# Reshaping a minibinder against AhpD

Our target is the bacterial alkyl hydroperoxide reductase AhpD.

Target sequence: MFDRLHEARSTTIARDLKLNLKRIVTEGALAPEESLFALLATATSTEDRELIALARTELKKRDATQEQIQEAAESAAIMAMLNTYYRFKHMVGKDDYSTAGLRMTSLARPVLGKERFEMLAFAVSVLNGCQSCVGSHEQALREAGVSVDKIHDLARLASVVKALRALETSSDAQ

Starting binder: GLSEEEFERRFAILMDEIEEMIEDFEEEKGVEFSDEDLKDIRDLVKFAFKMDYQNQFTEEQFEKLKEDLKEMVLALLEEMNQ

Structure prediction before any mutation:
Amino acid sequence: MFDRLHEARSTTIARDLKLNLKRIVTEGALAPEESLFALLATATSTEDRELIALARTELKKRDATQEQIQEAAESAAIMAMLNTYYRFKHMVGKDDYSTAGLRMTSLARPVLGKERFEMLAFAVSVLNGCQSCVGSHEQALREAGVSVDKIHDLARLASVVKALRALETSSDAQ
Amino acid sequence: GLSEEEFERRFAILMDEIEEMIEDFEEEKGVEFSDEDLKDIRDLVKFAFKMDYQNQFTEEQFEKLKEDLKEMVLALLEEMNQ
């Protein structure tokens, strides 16, 4: 699955990041589909075309529907909105800003199911650094019975995907 | 700021009003939402209320939050009724 990912990069840092990604996605606490959907959501958030294509291909091999794959990618979009807004609200901390007033009815019954979608929302929120969002999603996952080990691996995944984007930006492929 | 008890009290007030709105919608449209539908609505409202809740909410701020969340629920009910 990952043997050819970022193949042109041979530095010790690049090797560390590739091995971390492989371990988290293939050898960690997350079920294969859980890790691949979260990989797609976080890769979409970082606009990593190679990871997006990899995640989409692997999900199709596992018979994920087009609707499931599309919603996982779009979770990056709705989380970008929510993570941005609630970071603003937390940073300001003033009573004058009482409600978001943002439409989010799509969160009520996601195609992926509420637990699966919550895992993506958590991972993207970690990547985007929304403290209140991360706390809210972590609590919801714990209440749903998702293990600490799985939640921790979602955070690790977000961390590695962010790092791989920075690695790509540092490339001298010109 | 608001204690956990005050948060729960205000959330209960909001949910009472939302339940009335759902009943009115059901009567008007001739529909009946399932227990699963009602859980999905409650979960969304709880998330939104928790995210917008601030420690020093005045009654005016609480009323505005309720109005906004009730508008969101109405939109959801219309989507579910399609």
């Amino acid at each position: 699955m990952f043997d050819r990912l970022h193949e042109a990069r041979s530095t010790t840092i690049a090797r560390d990041l590739k091995l971390n990604l492989k371990r988290i996605v293939t050898e960690g606490a997350l079920a294969p589909e859980e890790s691949l959907f979260a990989l797609l959501a976080t890769a979409t958030s970082t606009e990593d075309r190679e990871l997006i294509a990899l995640a989409r291909t692997e999900l199709k091999k596992r018979d994920a529907t087009q609707e499931q794959i599309q919603e996982a990618a779009e979770s990056a979009a709705i989380m970008a909105m929510l993570n941005t807004y609630y970071r603003f609200k937390h940073m300001v901390g003033k009573d004058d800003y009482s409600t978001a007033g943002l439409r989010m009815t799509s969160l009520a019954r996601p195609v992926l199911g509420k637990e699966r979608f919550e895992m993506l929302a958590f991972a993207v929120s970690v990547l985007n650094g929304c403290q209140s969002c991360v706390g809210s999603h972590e609590q919801a996952l714990r209440e749903a019975g998702v293990s600490v080990d799985k939640i921790h691996d979602l955070a690790r995944l977000a961390s590695v995907v962010k790092a791989l984007r920075a690695l790509e930006t540092s490339s001298d492929a010109q | 700021g608001l204690s956990e008890e005050e948060f729960e009290r205000r959330f209960a007030i909001l949910m009472d009003e939302i339940e009335e709105m759902i009943e009115d919608f059901e009567e008007e449209k001739g529909v009946e939402f399932s227990d699963e539908d009602l859980k999905d609505i409650r979960d969304l409202v709880k998330f939104a209320f928790k995210m917008d809740y601030q420690n020093q909410f005045t009654e005016e701020q609480f009323e505005k939050l309720k109005e906004d969340l009730k508008e969101m629920v109405l939109a959801l009910l219309e989507e579910m009724n399609q």

Every structure and binding effect here, however plausible, is computed rather than measured.

## Round 1: alanine in place of Tyr53, tyrosine in place of Gln61

With these swaps in place, the binder is predicted to bind better. In helix 3, Gln61 touches the target's Asp95. Tyrosine instead hydrogen-bonds to the target's Lys89 and lies against Ser98 and Thr99, so its ring and hydroxyl may both be useful. Position 53, in helix 2, makes no lasting contact either way. We carry both into the baseline, our best design so far.

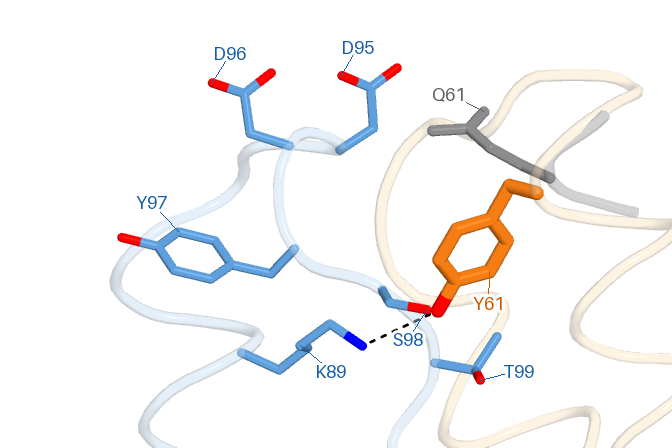
Tyrosine (orange) in place of Gln61 (gray), with target residues including Lys89, Asp95 and Thr99 in blue. Here and below, any dashes link polar atoms that lie close in one sampled model; the text follows the consensus of the predictions, so the two can differ.

## Round 2: glutamate in place of Asp40, valine in place of Leu44, arginine in place of Asp52

Relative to the baseline, these helix 2 swaps greatly weaken the predicted association. No reliable bound arrangement emerges, so we reason from the old contacts. Asp40 pairs with the target's Arg109 and Lys114, Leu44 covers its Met104 and Ala108, and Asp52 pairs with its Lys89. Arginine could repel that lysine, though any of the three swaps may contribute.

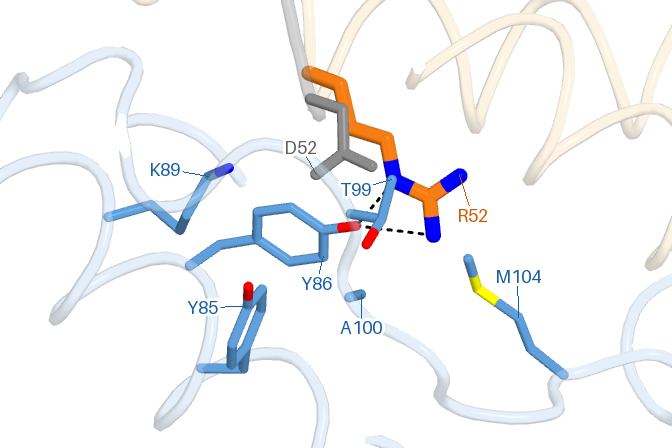
Arginine in place of Asp52, with the target's Tyr86, Lys89 and Ala100.

## Round 3: glutamate in place of Asp37, methionine in place of Phe47, serine in place of Thr58

Incorporating these swaps should leave predicted affinity about the same. In helix 2, Glu37 loses the salt bridge to the target's Arg109. Phe47 touches the target's Met104, Leu107 and His137, while methionine keeps only Leu107. Ser58, in the loop, gains hydrogen bonds to the target's Asp95, perhaps compensating. We keep the baseline.

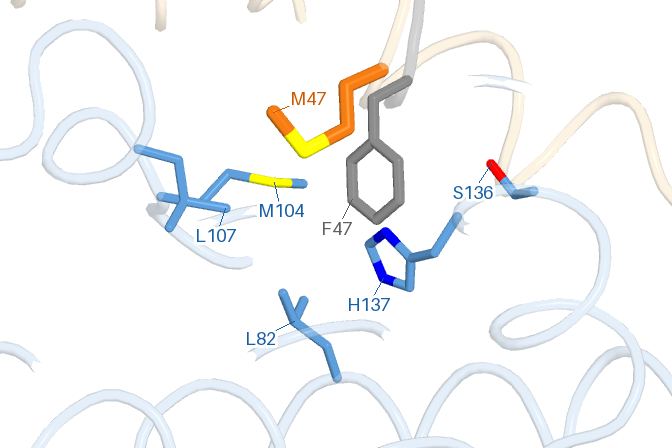
Methionine in place of Phe47, with the target's Met104, Leu107 and His137.

## Round 4: asparagine in place of Ala48, glycine in place of Asp68

This pair makes the binder bind worse in the model. Asn48, in helix 2, only grazes the target's Tyr86 and Met104. Gly68 gives up aspartate's hydrogen bond to the target's Thr99, and glycine may also loosen helix 3. We drop both.

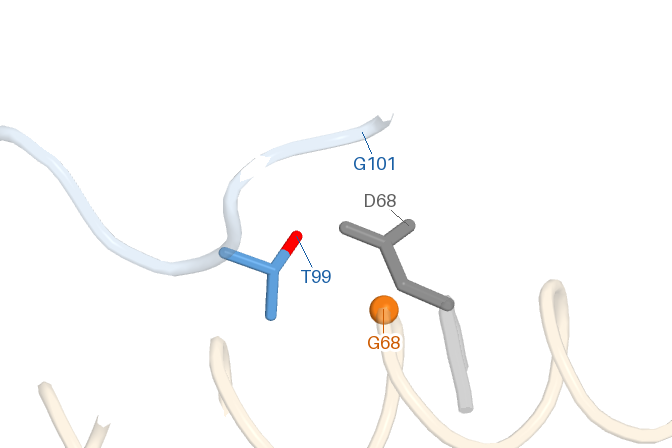
Glycine in place of Asp68, with the target's Thr99 and Gly101.

## Round 5: methionine in place of Asp40, glutamate in place of Asp43, leucine in place of Lys64

This variant's predicted binding falls far below the baseline's, and its placement is uncertain. Both helix 2 aspartates pair with the target's Lys114, and Asp40 also with Arg109, while Lys64 in helix 3 rests on the target's Thr99. Methionine cannot form salt bridges. Since round 2 changes Asp40 while keeping its charge, reach might matter too, but neither round isolates it.

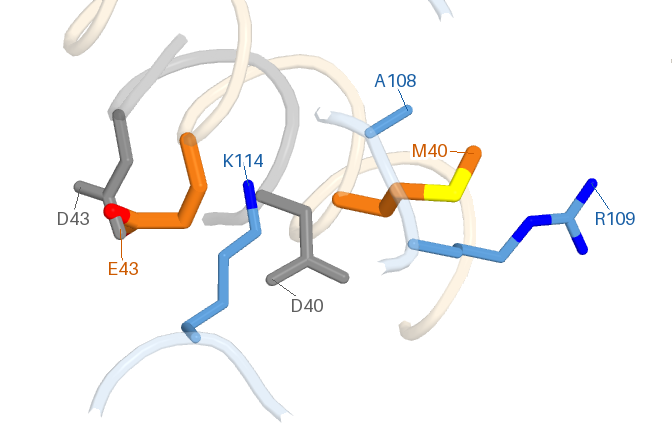
Methionine in place of Asp40 and glutamate in place of Asp43, with the target's Arg109 and Lys114.

## Round 6: tyrosine in place of Phe47, glutamine in place of Met72

With these two in place, we expect much the same binding. Tyr47 preserves the ring's contacts with the target's Met104, Leu107 and His137. In helix 3, Gln72 trades packing on the target's Met104 and Thr105 for backbone hydrogen bonds to Leu102 and Met104, apparently an even exchange. The baseline stands.

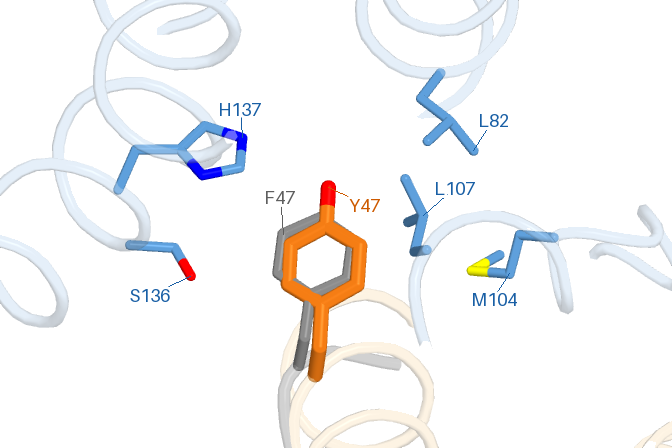
Tyrosine in place of Phe47, with the target's Met104, Leu107 and His137.

## Round 7: arginine in place of Glu71, leucine in place of Ala75, isoleucine in place of Met80

Against the baseline, these helix 3 swaps strengthen the computed association. Ala75 hardly reaches the target's Arg103, but leucine settles against it, plausibly using arginine's hydrocarbon stem as a packing surface. Ile80 retains methionine's contact with the target's Arg109, and position 71 makes no steady contact. All three go forward.

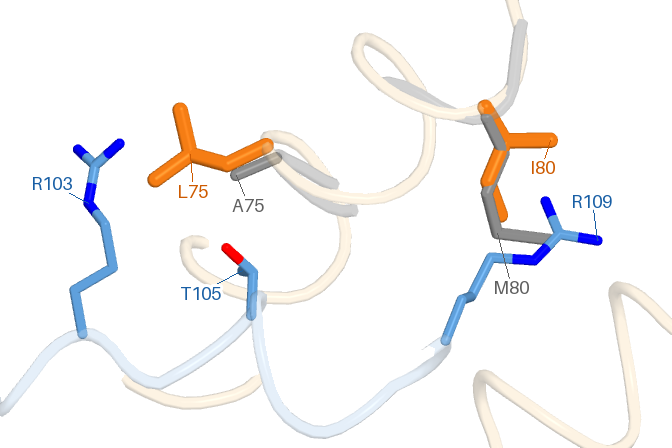
Leucine in place of Ala75 and isoleucine in place of Met80, with the target's Arg103 and Arg109.

## Round 8: tyrosine in place of Met51, methionine in place of Leu76, phenylalanine in place of Ile80

Incorporating this trio is predicted to reduce affinity. In helix 2, Met51 nestles against the target's Tyr86, Ser132 and Cys133. Tyrosine adds Leu82 and a hydrogen bond to His137, yet the binder's neighboring Asp52 loses its salt bridge to the target's Lys89. Perhaps the ring shifts its neighbor. In helix 3, Met76 and Phe80 keep the old contacts. None is retained.

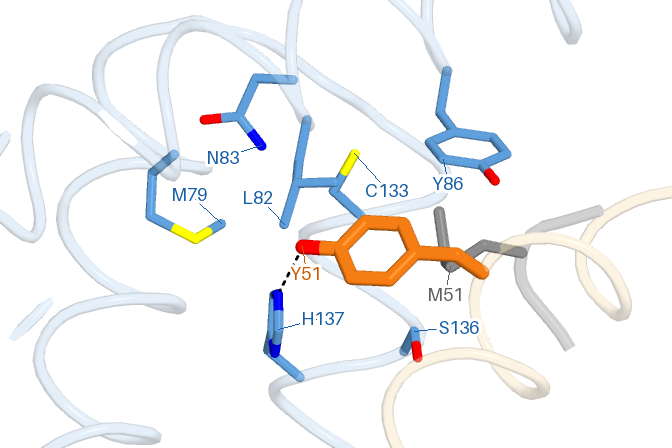
Tyrosine in place of Met51, with the target's Leu82, Tyr86, Cys133 and His137.

## Round 9: proline in place of Met51, glycine in place of Lys64

These swaps make the binder bind far worse in the prediction. Pro51 loses all of methionine's packing, Gly64 only brushes the target's Ser98 and Thr99, and the binder shifts position. Both residues tend to disrupt helices, so the damage may extend to the fold.

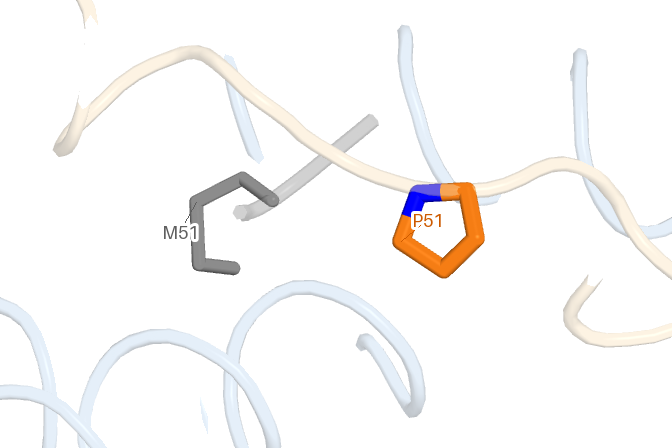
Proline in place of Met51, with the old binder laid onto the new pose.

## Round 10: asparagine in place of Tyr61, glutamate in place of Asp68, methionine in place of Ile80

This helix 3 variant underperforms the baseline in computed binding. Asn61 reaches the target's Asp95 backbone but gives up Lys89 and Thr99. Glu68 touches the target's Thr99 and Gly101 without aspartate's hydrogen bond, and Met80 still meets its Arg109. Losing tyrosine's reach is one plausible cost.

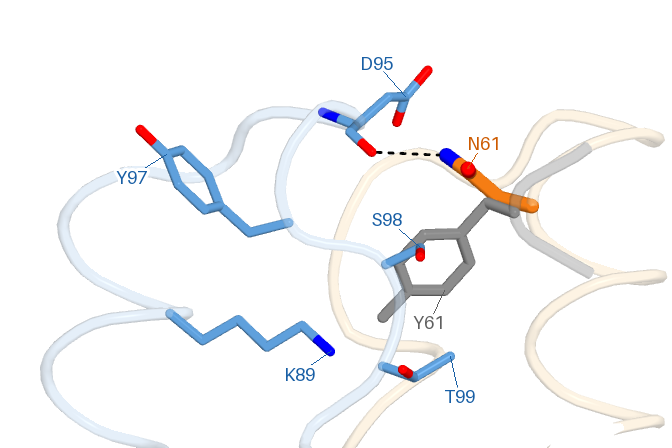
Asparagine in place of Tyr61, with the target's Lys89, Asp95 and Thr99.

## Round 11: serine in place of Asp52, tyrosine in place of Glu79

With this pair in place, predicted binding is worse. Short, neutral Ser52 loses the salt bridge to the target's Lys89 and the hydrogen bond to its Ala100 backbone. In helix 3, Tyr79 loses glutamate's hydrogen bond to the target's Thr105. Either acid could be missed, and we keep both.

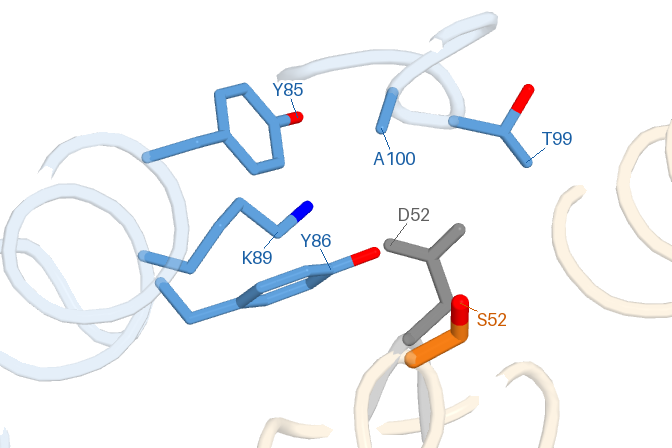
Serine in place of Asp52, with the target's Tyr86, Lys89 and Ala100.

## Round 12: arginine in place of Lys50, phenylalanine in place of Asn55, methionine in place of Ile80

Relative to the baseline, these swaps strengthen the modelled association. In helix 2, Lys50 only skims the target, whereas arginine lies along its Ser136, Gln139 and Ala140 and pairs with Glu143. In the loop, Phe55 exchanges asparagine's backbone hydrogen bonds for packing against the target's Tyr86, Lys89, His90 and Ser132, a patch whose rings should suit phenylalanine. Met80 makes less contact with the target's Arg109. All three join the baseline.

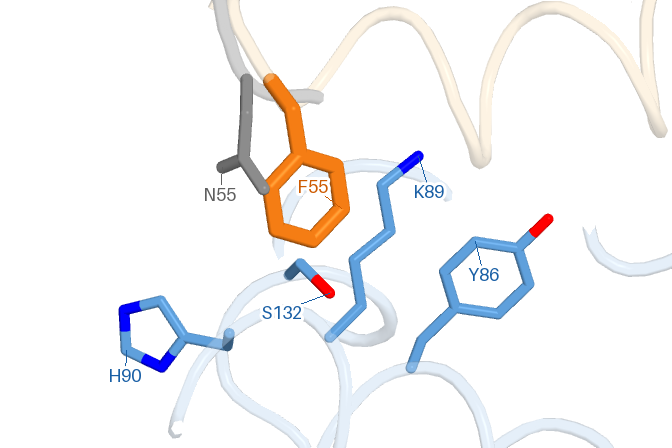
Phenylalanine in place of Asn55, with the target's Tyr86, Lys89, His90 and Ser132, and the old binder laid onto the new pose.

## Round 13: valine in place of Phe47, tyrosine in place of Met51

Incorporating these is expected to lower affinity. Valine seems too short for the target's Met104, Leu107, Glu118 and His137, which phenylalanine spans. Tyr51 again hydrogen-bonds to the target's His137, and again the binder's Asp52 loses its salt bridge, as in round 8.

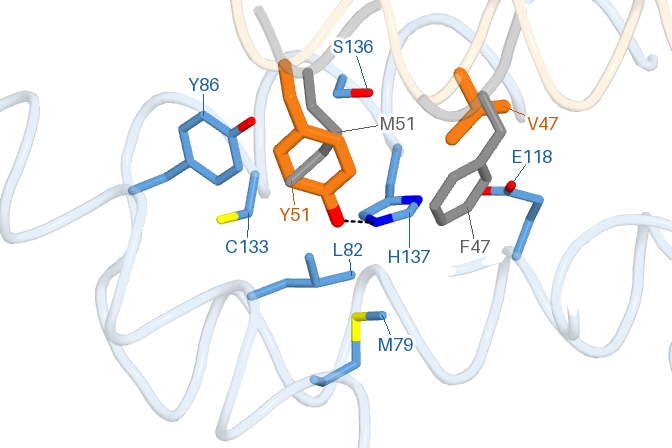
Valine in place of Phe47 and tyrosine in place of Met51, with the target's Tyr86, Glu118 and His137.

## Round 14: methionine in place of Phe47, glutamate in place of Asp68

These swaps make the binder bind about the same in the model. Glu68 now preserves aspartate's hydrogen bonds to the target's Thr99 and Gly101. Met47 retains only the target's Leu107, so the contacts don't explain the tie, but as in round 3 a ring appears dispensable. The baseline stays.

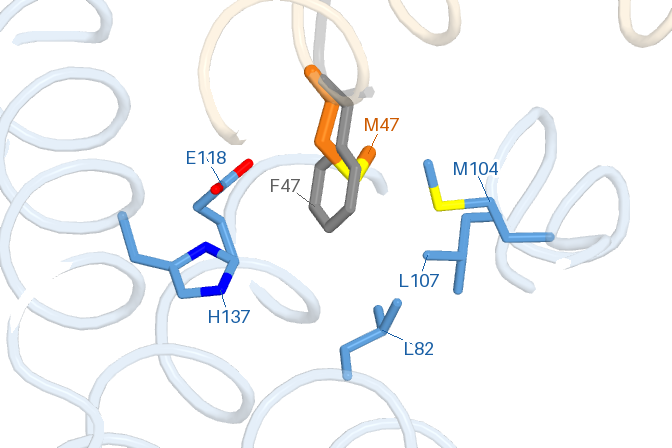
Methionine in place of Phe47, with the target's Met104, Leu107, Glu118 and His137.

## Round 15: asparagine in place of Tyr61, glutamate in place of Arg71

This variant's predicted binding trails the baseline's by a wide margin. Asn61 loses the hydrogen bond to the target's Lys89 and the packing on Thr99. Position 71 has no steady contact either way, which points toward the lost tyrosine, although the charge reversal could act indirectly.

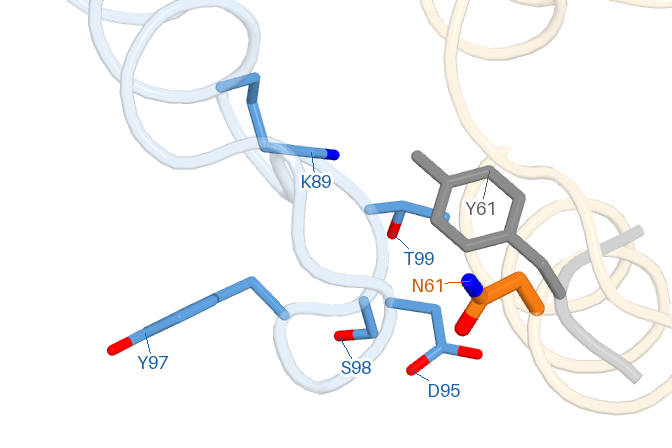
Asparagine in place of Tyr61, with the target's Lys89, Ser98 and Thr99.

## The design and its target

Our best design comes from round 12 and is predicted to bind far better than the start. It carries Arg50, Ala53, Phe55, Tyr61, Arg71 and Leu75.

Final binder: GLSEEEFERRFAILMDEIEEMIEDFEEEKGVEFSDEDLKDIRDLVKFAFRMDAQFQFTEEYFEKLKEDLKRMVLLLLEEMNQ

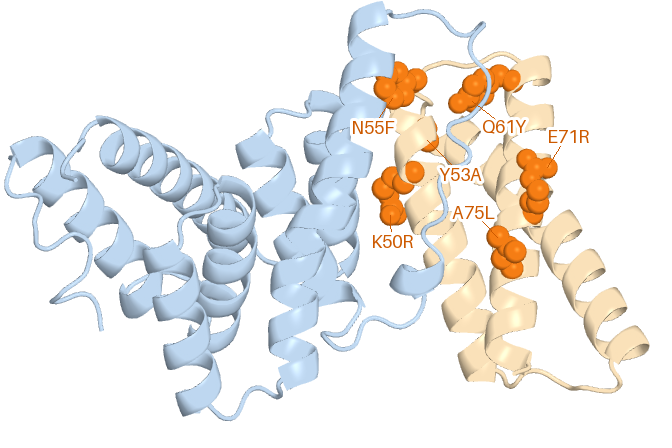
The final complex, with the target pale blue, the binder pale orange and changed side chains as orange spheres.

So what does AhpD want? Remembering that every swap comes with others, the predictions favor acids facing its positive charges: binder Asp40 and Asp43 at Arg109 and Lys114, and binder Asp52 at Lys89. Binder Arg50 offers the opposite charge to the target's Glu143.

Between them, the predictions favor a hydrophobic face on helix 2: Leu44, Met51 and a sizable side chain at 47, whether phenylalanine, tyrosine or methionine. Around that, they favor binder Phe55 against the target's Tyr86 and His90, Tyr61 and an acid at 68 beside the target's Thr99, and Leu75 and Glu79 at its Arg103.

They argue against removing those acids, shrinking positions 47 or 61, putting tyrosine at 51, and placing proline or glycine in the contacting helices.